Antibody edits against a MIP18 family-like protein

The binder covers a surface of loops and neighbouring helix, rich in prolines and aromatic side chains, on a MIP18 family-like domain-containing protein from Bacteroidota. All structures and effects on binding described here come from computational prediction, not from laboratory measurement.

Target sequence: MNTIFDLAQRITKVEHPYIKNSLTNLGIVTDIDLEDDLVQLEFVWPFPNIPIREELIASIENVVNDLGFKLSFTERIMTPQEKNEFLVLEKSGWKGKPKA

Starting antibody Fv: VH: QVQLVQSGAEVKKPGSSVKVSCKASGGSINDFSIGWVRQAPGQGLEWVGSVFPKFGSTNYARKFQGRVTITADKSSNIAYMELTSLRFEDTAVYYCARDDPSRREGLIFLWATALDVWGQGTTVTVSS VL: QSALTQPPSASGSPGQSVTISCTGTYNDIGLYNSVSWYQQHAGKVPKLMIFEVNKRLSGVPDRFSGSKSGNTASLTVSGLQAEDEADYYCSSYDLDESELVFGGGTKLTVL

The predicted pose of the binder on its target:
Amino acid sequence: MNTIFDLAQRITKVEHPYIKNSLTNLGIVTDIDLEDDLVQLEFVWPFPNIPIREELIASIENVVNDLGFKLSFTERIMTPQEKNEFLVLEKSGWKGKPKA
Amino acid sequence: QVQLVQSGAEVKKPGSSVKVSCKASGGSINDFSIGWVRQAPGQGLEWVGSVFPKFGSTNYARKFQGRVTITADKSSNIAYMELTSLRFEDTAVYYCARDDPSRREGLIFLWATALDVWGQGTTVTVSS
Amino acid sequence: QSALTQPPSASGSPGQSVTISCTGTYNDIGLYNSVSWYQQHAGKVPKLMIFEVNKRLSGVPDRFSGSKSGNTASLTVSGLQAEDEADYYCSSYDLDESELVFGGGTKLTVL
């Protein structure tokens, strides 16, 4: 398999549950790399202690596991510049109320 | 339409605990967030914390961290706020209130920040 | 925890306009549109009037309006009526502290 390319394609298509954009375009997921069977990436959160953290991690982890890899990640909070960019994308892509 | 009805007034001694209930009707507490706000006699509004039952998440004001526990029982449609190690300055009216995520724009909907339906309030008096 | 600063009192005559300010920081008011305004009559529960800076809750008269400029949000009550006499509180979400903050309240008197 052309592993890093196929992996990147699948991960970059994972969309946010509430915003019409991918987690990578939003800046929430970045620095994707593959070492053997281990996918390495960074989660960058717009807010500390965000209630949907585990849901977002799971959406990436499911894709990684479906491709036969393991996930390893680091986490940080967005810088002010990253927050500003995220908030523009949040406003323009807002899907409305959460599904029941 | 959603309504919130709270448990009755409490008189407590310093060092004890209080648990206030907030029963929702006209909607499931799984579909919105519940915030807790208190008001001491003659004072302003003060945020205590919140819960969003759908996500199993809570958030507490730093002032109350370690003394407050906010929970929700989806099956009974009741949210609770428990405050421990009570002090005289905890004497206040405690309100529960909801934020309706369906009218919010942005991830801020995950926290109870625009409280449109309020319970009637529960007076907690801490006296020796 | 940071507090939002409101004037402790405001007043106006019937038919006039009054503006109540709510000043915070970039992280609680300037950056994100999470300001809400509550009205509280004596002995009553608070009532949400305005949310997300300038959105009027259904049923709130259009003489109540909200705005912000920089780190200061404002509630303007035009065409003052006797029933507008109440305490008014602003609130906003503090991004640094991850908590909701209230202003100290403004007592509006209708002269």
């Amino acid at each position: 398999m052309n592993t890093i390319f196929d992996l990147a394609q699948r991960i970059t298509k994972v969309e946010h549950p509430y915003i019409k954009n991918s987690l990578t375009n939003l800046g929430i997921v970045t620095d994707i790399d593959l070492e053997d069977d281990l996918v390495q990436l960074e989660f960058v959160w717009p807010f500390p202690n965000i209630p949907i953290r585990e849901e977002l991690i799971a959406s990436i982890e499911n894709v990684v596991n479906d491709l036969g890899f393991k996930l390893s990640f680091t986490e940080r909070i967005m810088t002010p510049q990253e927050k500003n960019e995220f908030l523009v994308l949040e406003k323009s892509g807002w899907k409305g109320k959460p599904k029941a | 339409q959603v309504q919130l009805v709270q448990s009755g007034a409490e008189v407590k001694k310093p060092g004890s605990s209080v648990k206030v209930s907030c029963k929702a009707s006209g909607g499931s507490i799984n579909d919105f967030s519940i915030g807790w706000v208190r008001q001491a006699p003659g004072q302003g509004l003060e945020w205590v914390g919140s819960v969003f039952p759908k996500f199993g998440s809570t958030n507490y004001a730093r002032k109350f961290q370690g003394r407050v526990t906010i929970t929700a029982d989806k099956s009974s449609n009741i949210a609770y706020m428990e405050l421990t190690s009570l002090r005289f300055e905890d004497t206040a009216v405690y309100y529960c209130a909801r934020d309706d995520p369906s009218r919010r724009e942005g991830l801020i909907f995950l926290w109870a920040t625009a409280l449109d339906v309020w319970g009637q309030g529960t007076t907690v008096t801490v006296s020796s | 925890q940071s507090a939002l600063t409101q004037p402790p009192s405001a007043s106006g005559s019937p038919g006039q306009s009054v503006t109540i300010s709510c000043t915070g920081t970039y992280n609680d008011i300037g950056l994100y549109n999470s300001v809400s305004w509550y009205q509280q009559h004596a002995g009553k529960v608070p009532k949400l009037m305005i949310f997300e800076v300038n959105k009027r809750l259904s049923g709130v008269p259009d003489r109540f309006s909200g705005s912000k400029s920089g780190n200061t949000a404002s509630l303007t009550v035009s065409g003052l009526q006797a029933e507008d006499e109440a305490d008014y509180y602003c609130s906003s979400y503090d991004l640094d502290e991850s908590e909701l903050v209230f202003g100290g309240g403004t007592k509006l008197t209708v002269l």

Residues are numbered sequentially along each chain. Each variant is made from the baseline, the best design so far, and compared with it.

1. Is serine in place of heavy-chain Arg104, with proline in place of heavy-chain Glu105, neutral for binding? Arg104 makes a backbone hydrogen bond to target Trp94, and Glu105 rests against the same residue. The pair is predicted to be detrimental and is dropped. Pro105 still meets Trp94, but Ser104 only grazes it. The lost hydrogen bond may be the cost, though either edit could be responsible.

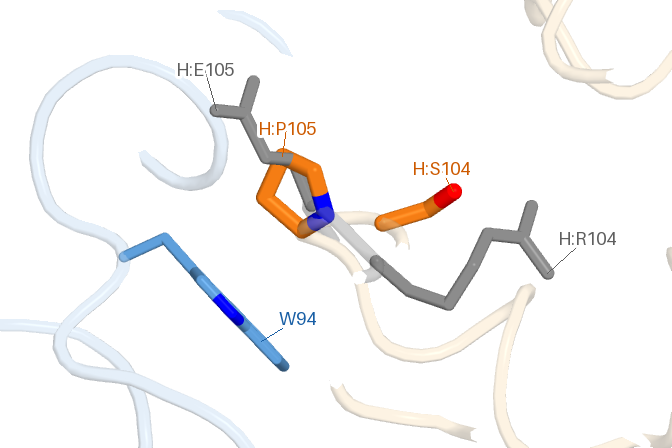
Heavy-chain Ser104 and Pro105 with target Trp94; old side chains are gray, new ones orange and target residues blue. In every panel, a dashed line is a polar contact in that particular model; some don't hold up in repeat predictions, and the text doesn't count them.

2. Do the heavy-chain edits lysine in place of Phe55, methionine in place of Leu107 and leucine in place of Phe109 strengthen the binder's hold? Phe55 touches target Tyr18 and Ile52. Leu107 touches target Phe47, Phe86 and Trp94 and makes a backbone hydrogen bond to Glu90, while Phe109 has no steady contact. Predicted binding strengthens, and this variant becomes the baseline. Met107 keeps the hydrogen bond and nestles among target His16, Pro46, Ile50, Ile52 and Phe86. Lys55 meets target Glu55, and Leu109 remains without a partner. Elsewhere, heavy-chain Phe52 and Trp111 gain contact with target Ile52 and Asn49 respectively, and heavy-chain Ser102 leaves target Lys97. Flexible methionine plausibly suits this largely nonpolar pocket, but its contribution is not isolated.

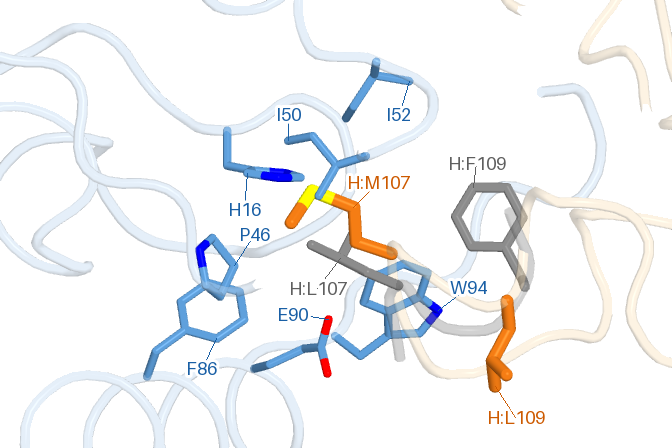
Heavy-chain Met107 and Leu109 with target His16, Pro46, Ile50, Ile52 and Phe86.

3. Might binding be poorer with the heavy-chain edits alanine in place of Ser57, leucine in place of Gly106 and tyrosine in place of Trp111? Ser57 hydrogen-bonds to the backbone of target Pro51, and Gly106 brushes target Glu90 and Trp94. Trp111 lies against target Asn49, Ile50 and Pro51 and hydrogen-bonds to the Asn49 backbone. Far poorer binding is expected, so the baseline stays. No reliable bound arrangement emerges. Alanine lacks serine's hydroxyl, and tyrosine may be unable to reproduce tryptophan's fit.

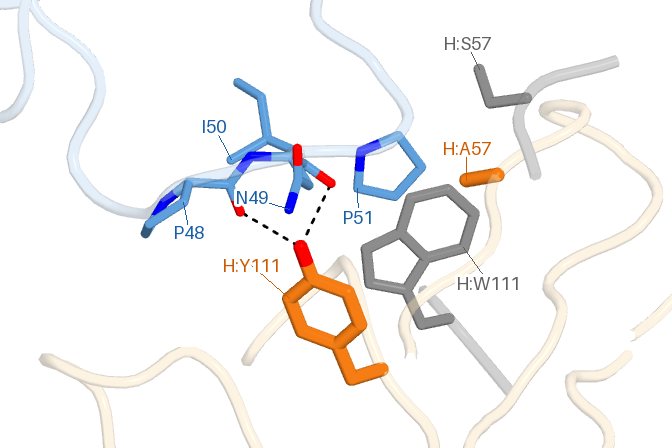
Heavy-chain Tyr111 and Ala57 with target Pro48, Asn49, Ile50 and Pro51.

4. Is binding preserved with leucine in place of heavy-chain Phe52 and glutamate in place of light-chain Asp96? Phe52 rests on target Ile52, and Asp96 grazes target Pro48. Predicted binding is preserved and improved, and both edits join the baseline. Leu52 now sits against target Pro51, while Glu96 still only grazes Pro48. Heavy-chain Lys55 leaves target Glu55, heavy-chain Trp111 leaves target Ile50, and heavy-chain Ser57 loses its hydrogen bond. Leucine may fit well against the proline ring, but the contacts alone do not explain the gain.

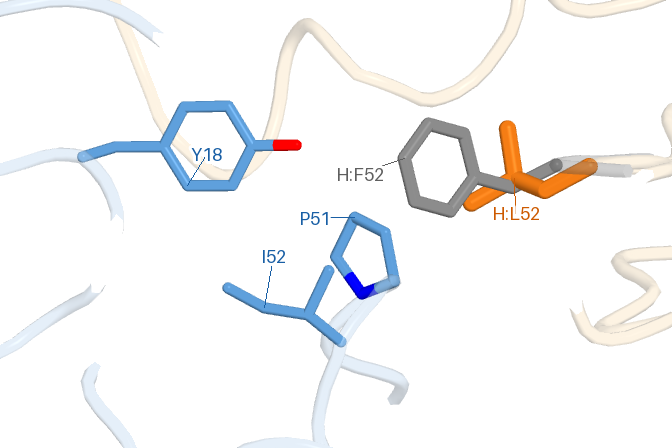
Heavy-chain Leu52 with target Tyr18, Pro51 and Ile52.

5. Is isoleucine in place of heavy-chain Leu110, with lysine in place of light-chain Tyr26, a neutral change? Leu110 touches target Tyr18 and Pro51, while Tyr26 has no steady contact. The change is predicted to be highly detrimental and is discarded. Ile110 keeps the same partners and Lys26 finds none. Light-chain Leu31 leaves target Leu87, while heavy-chain Met107 gains packing against target Trp94 and light-chain Tyr32 against target Glu90. These small shifts leave the large loss unexplained.

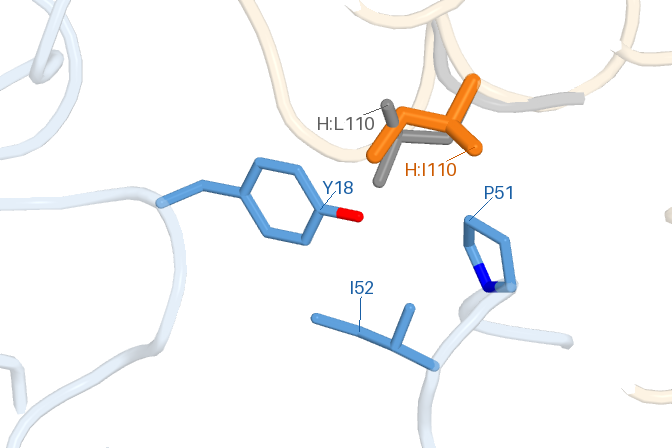
Heavy-chain Ile110 with target Tyr18, Pro51 and Ile52.

6. Does tyrosine in place of heavy-chain Gly106, with glycine in place of heavy-chain Met107, tighten the hold? Gly106 skims target Glu90 and Trp94, and Met107 occupies the target pocket around Ile50 and Phe86. Modelled binding gets much weaker, and neither edit is kept. The binder cannot be placed with confidence. Removing the methionine side chain probably empties the pocket, although the tyrosine may also contribute.

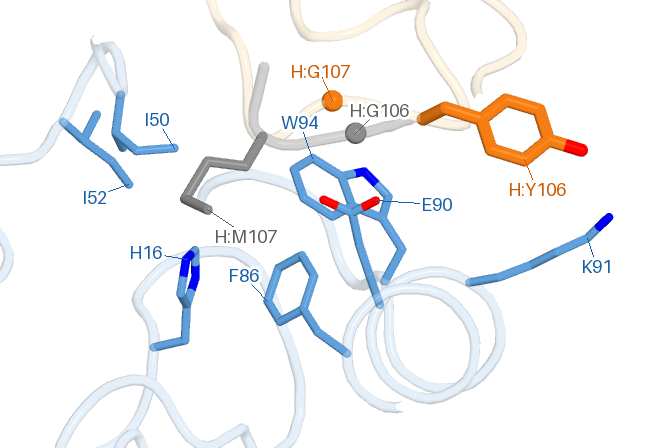
Heavy-chain Tyr106 and Gly107, laid onto the baseline pose, with target His16, Ile50, Phe86, Glu90 and Trp94.

7. Might binding suffer with serine in place of heavy-chain Met107, alanine in place of heavy-chain Thr113 and aspartate in place of light-chain Glu96? Met107 fills the pocket, Thr113 has no steady contact, and Glu96 grazes target Pro48. Much poorer binding is expected, and the baseline stands. The complex is too uncertain to read. Since earlier designs dock with Asp96, suspicion falls more on the small, polar serine in a nonpolar pocket.

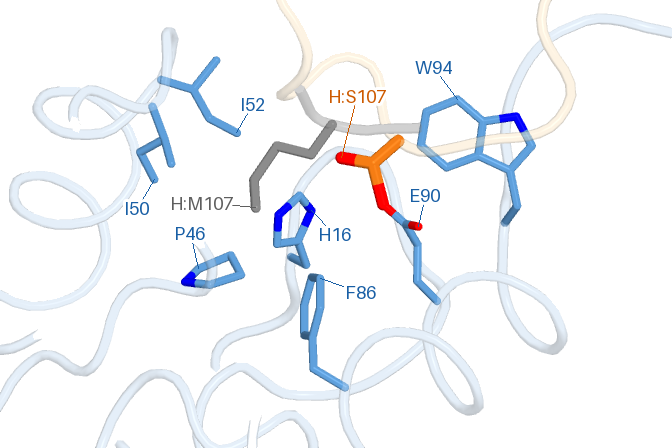
Heavy-chain Ser107 with target His16, Pro46, Ile50, Ile52 and Phe86.

8. Is binding maintained with aspartate in place of heavy-chain Glu105, glutamine in place of heavy-chain Ile108 and proline in place of light-chain Leu31? The old residues rest on target Trp94, Phe47 and Leu87 respectively. Predicted binding is greatly reduced, and the edits are dropped. Asp105 and Gln108 keep their partners, but Pro31 loses Leu87, and light-chain Tyr32 loses its hydrogen bond to target Glu90. A new salt bridge from light-chain Glu96 to target Lys83 does not rescue the variant. Proline may distort the light-chain loop that holds the target helix.

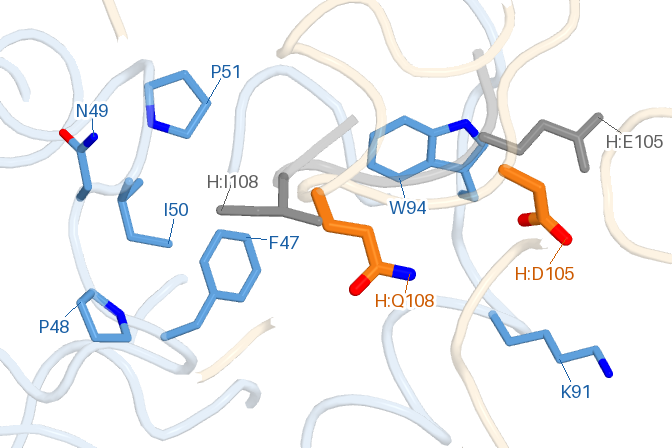
Heavy-chain Gln108 and Asp105 with target Phe47, Pro51 and Trp94.

9. Are glutamine in place of heavy-chain Arg104, tyrosine in place of heavy-chain Gly106 and alanine in place of light-chain Tyr93 neutral together? Arg104 has its backbone hydrogen bond to target Trp94, Gly106 brushes target Glu90 and Trp94, and Tyr93 just reaches target Asn49. They are computed to be strongly detrimental, so none is kept. Gln104 retains the bond, Tyr106 leans on Glu90, and Ala93 has no steady partner. Heavy-chain Met107 trades target His16 for Phe47, light-chain Tyr26 hydrogen-bonds to target Asn84, and light-chain Ser98 packs against target Pro48. Despite these additions, bulk at 106 may unsettle the neighbouring methionine.

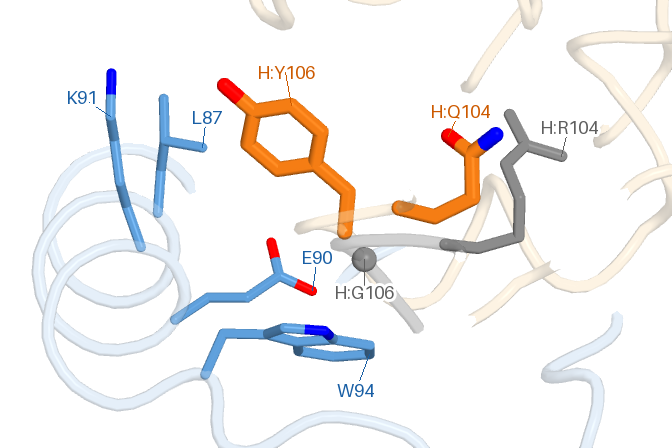
Heavy-chain Tyr106 and Gln104 with target Leu87, Glu90, Lys91 and Trp94.

10. Does lysine in place of heavy-chain Glu105, with aspartate in place of light-chain Leu31, strengthen binding? Glu105 lies against target Trp94, and Leu31 against target Leu87. Predicted binding gets far weaker, leaving the baseline unchanged. The binder docks differently, with Lys105 just reaching target Asp31 and light-chain Asp31 grazing target Thr12 and Asn25. Reversing one charge and putting another beside nonpolar Leu87 may disfavor the original site.

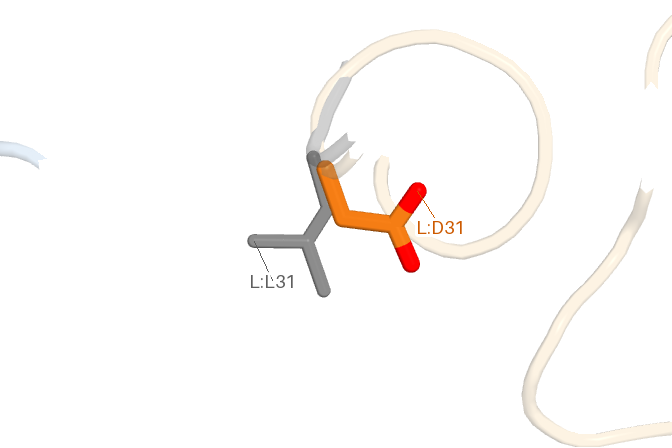
Aspartate in place of light-chain Leu31, with the baseline binder laid onto the variant's pose and no target residues drawn.

11. Might binding be poorer with methionine in place of heavy-chain Leu52, leucine in place of heavy-chain Glu105 and phenylalanine in place of light-chain Leu95? The old residues touch target Pro51, Trp94 and Phe47 respectively. Far poorer binding is expected, and the variant is set aside. With no dependable placement, the cause is unclear. All the new residues are nonpolar, which suggests that nonpolar character alone is not enough.

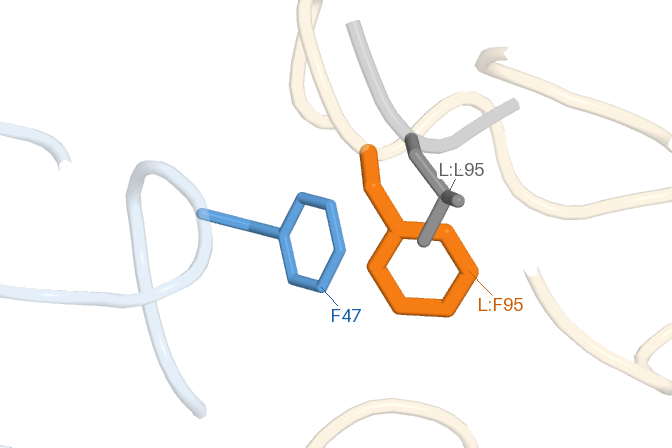
Light-chain Phe95 with target Phe47.

12. Is binding preserved with the heavy-chain edits methionine in place of Glu105, isoleucine in place of Leu110 and valine in place of Trp111? Glu105 touches target Trp94, and Leu110 touches target Tyr18 and Pro51. Trp111 covers Pro51 and hydrogen-bonds to the target Asn49 backbone. Computed binding is sharply reduced, so the baseline remains. No trustworthy complex appears. Valine offers neither tryptophan's broad ring nor its side-chain hydrogen bond, a likely cost, though Ile110 also features in the loss in variant 5.

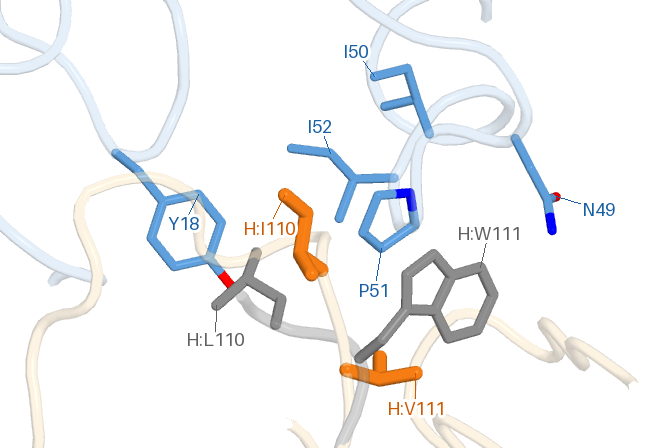
Heavy-chain Ile110 and Val111, laid onto the baseline pose, with target Tyr18, Asn49 and Pro51.

13. Is it neutral to put phenylalanine in place of heavy-chain Trp111, phenylalanine in place of light-chain Leu31 and histidine in place of light-chain Ser98? Trp111 holds target Asn49 and Pro51, Leu31 meets target Leu87, and Ser98 skims target Pro48 and Asn49. The combination is predicted to be very detrimental and is dropped. The binder's position is uncertain. Phenylalanine at 111 lacks the ring NH that bonds to the Asn49 backbone, and the larger light-chain residues may add crowding.

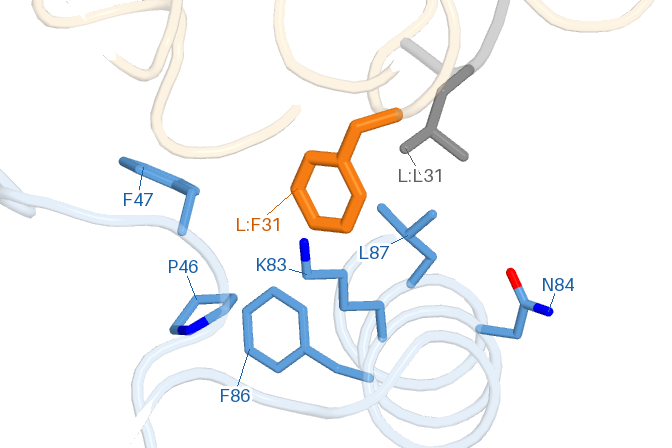
Light-chain Phe31 with target Phe47, Lys83, Phe86 and Leu87.

14. Do glutamate in place of heavy-chain Asn59, alanine in place of heavy-chain Ile108 and histidine in place of light-chain Tyr32 strengthen the hold? Asn59 hydrogen-bonds to target Asn49, and Ile108 rests on target Phe47. Tyr32 touches target Leu87 and hydrogen-bonds to Glu90. Modelled binding gets much weaker, and the baseline is retained. No convincing docking is found. Each edit alters a separate foothold, so the losses may accumulate.

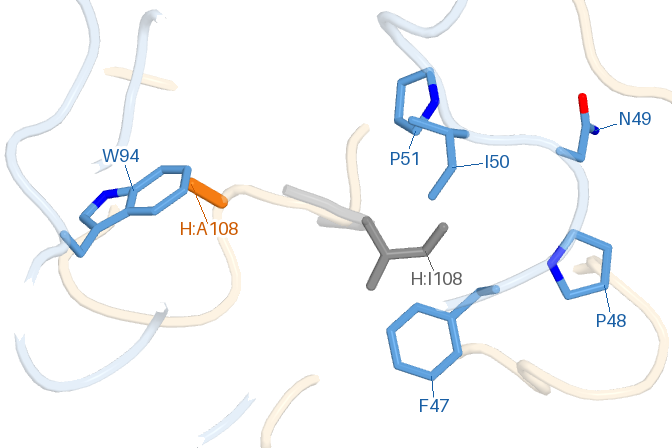
Heavy-chain Ala108, laid onto the baseline pose, with target Phe47, Asn49 and Trp94.

15. Might arginine in place of heavy-chain Asn59, with proline in place of light-chain Tyr26, give poorer binding? Asn59 hydrogen-bonds to target Asn49, while Tyr26 has no steady partner. Far poorer binding is expected, and both edits are discarded. The binder shifts, Arg59 forms a salt bridge with target Asp33, and Pro26 finds no partner. Heavy-chain Leu52 leaves target Pro51, and heavy-chain Trp111 loses its bond to Asn49. The long arginine may draw the binder away from its fit on this loop.

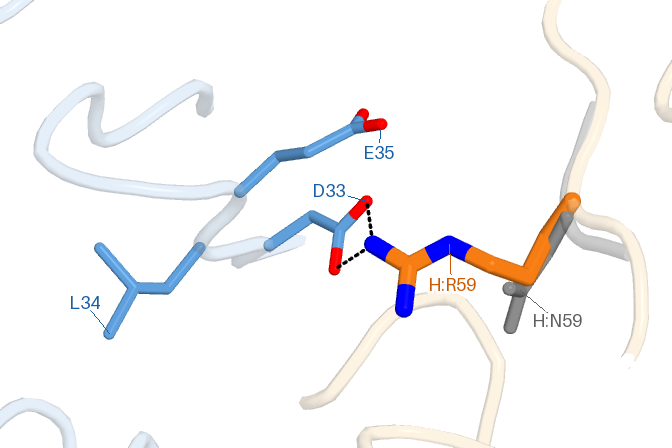
Heavy-chain Arg59 with target Asp33, Leu34 and Glu35, the baseline binder laid onto the variant's pose.

16. Is binding retained with threonine in place of heavy-chain Gly106, valine in place of light-chain Tyr26 and tryptophan in place of light-chain Tyr93? Gly106 brushes target Glu90 and Trp94, Tyr26 has no steady contact, and Tyr93 grazes target Asn49. Predicted binding is greatly reduced, so the baseline holds. The new contacts cannot be read reliably. Glycine may permit a loop shape that branched threonine resists, though the light-chain edits could matter as much.

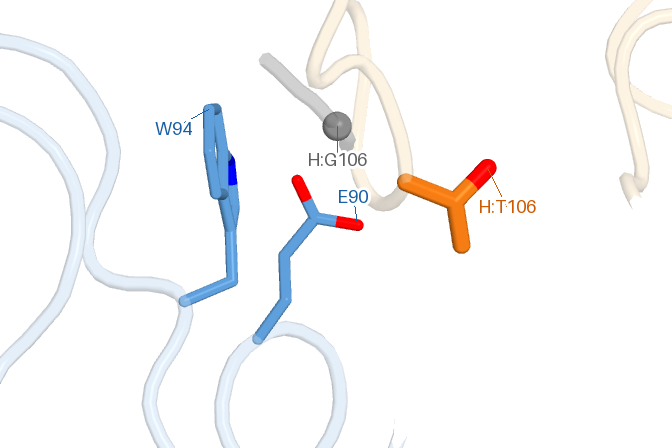
Heavy-chain Thr106, laid onto the baseline pose, with target Glu90 and Trp94.

17. Are the light-chain edits methionine in place of Glu96 and asparagine in place of Ser98 neutral? Both old residues lightly touch target Pro48, and Ser98 also brushes target Asn49. The pair is predicted to be severely detrimental and is not kept. The binder finds no clear position, and such faint original contacts do not explain why.

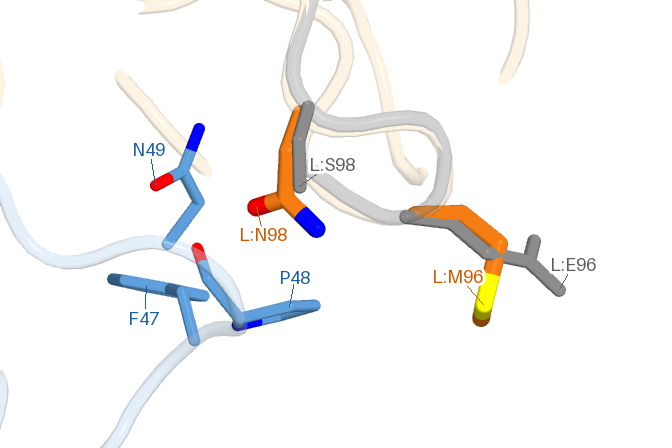
Light-chain Met96 and Asn98, laid onto the baseline pose, with target Phe47, Pro48 and Asn49.

18. Does phenylalanine in place of heavy-chain Leu52, with isoleucine in place of heavy-chain Met107, strengthen binding? Leu52 rests on target Pro51, and Met107 sits among target His16, Pro46, Ile50, Ile52 and Phe86. Predicted binding gets weaker, and the baseline stays. Phe52 touches target Pro51 and Ile52. Ile107 keeps target His16, Ile52 and the backbone bond to Glu90, but exchanges Pro46, Ile50 and Phe86 for Tyr18 and Trp94. Heavy-chain Ser57 regains its hydrogen bond, and heavy-chain Ser102 and Trp111 meet target Lys99 and Ile50 respectively. Branched isoleucine may fit the pocket less well, although restoring Phe52 could also contribute.

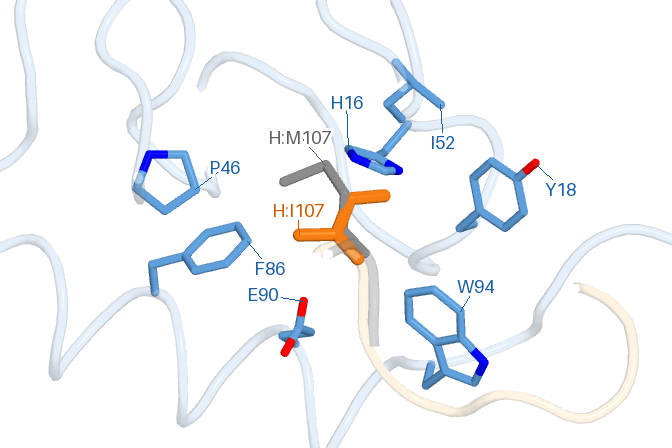
Heavy-chain Ile107 with target His16, Tyr18, Ile52, Glu90 and Trp94.

The best design is variant 4, predicted to bind far better than the start and with a confidently modelled interface. It carries heavy-chain Leu52, Lys55, Met107 and Leu109, and light-chain Glu96.

Final sequence: VH: QVQLVQSGAEVKKPGSSVKVSCKASGGSINDFSIGWVRQAPGQGLEWVGSVLPKKGSTNYARKFQGRVTITADKSSNIAYMELTSLRFEDTAVYYCARDDPSRREGMILLWATALDVWGQGTTVTVSS VL: QSALTQPPSASGSPGQSVTISCTGTYNDIGLYNSVSWYQQHAGKVPKLMIFEVNKRLSGVPDRFSGSKSGNTASLTVSGLQAEDEADYYCSSYDLEESELVFGGGTKLTVL

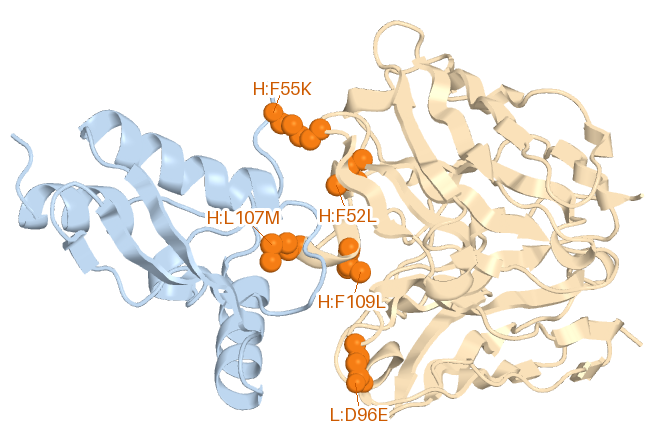
The whole final complex, with the target pale blue, the binder pale orange and side chains that differ from the start as orange spheres.

The predictions favor an interface centred on the third heavy-chain binding loop, though edits always come in groups, so preferences at single positions are inferences. Heavy-chain 107 suits a long, flexible, nonpolar methionine in the pocket of target His16, Pro46, Ile50, Ile52 and Phe86. Backbone hydrogen bonds from heavy-chain 107 and 104 secure target Glu90 and Trp94, with heavy-chain Glu105 resting on the latter. Target Pro51 is best surrounded by heavy-chain Leu52, Leu110 and Trp111, while that tryptophan and heavy-chain Asn59 hydrogen-bond to target Asn49. Aliphatic side chains at heavy-chain 108 and light-chain 95 cover target Phe47. Light-chain Leu31 and Tyr32 hold the helix at target Leu87, and the tyrosine also bonds to Glu90.

The predictions disfavor variants that make heavy-chain 107 small or polar, enlarge heavy-chain Gly106, replace heavy-chain Glu105 or Trp111, or disturb light-chain Leu31. Even conservative or peripheral edits can accompany large predicted losses, and new salt bridges at the margins do not make up for a disrupted central fit.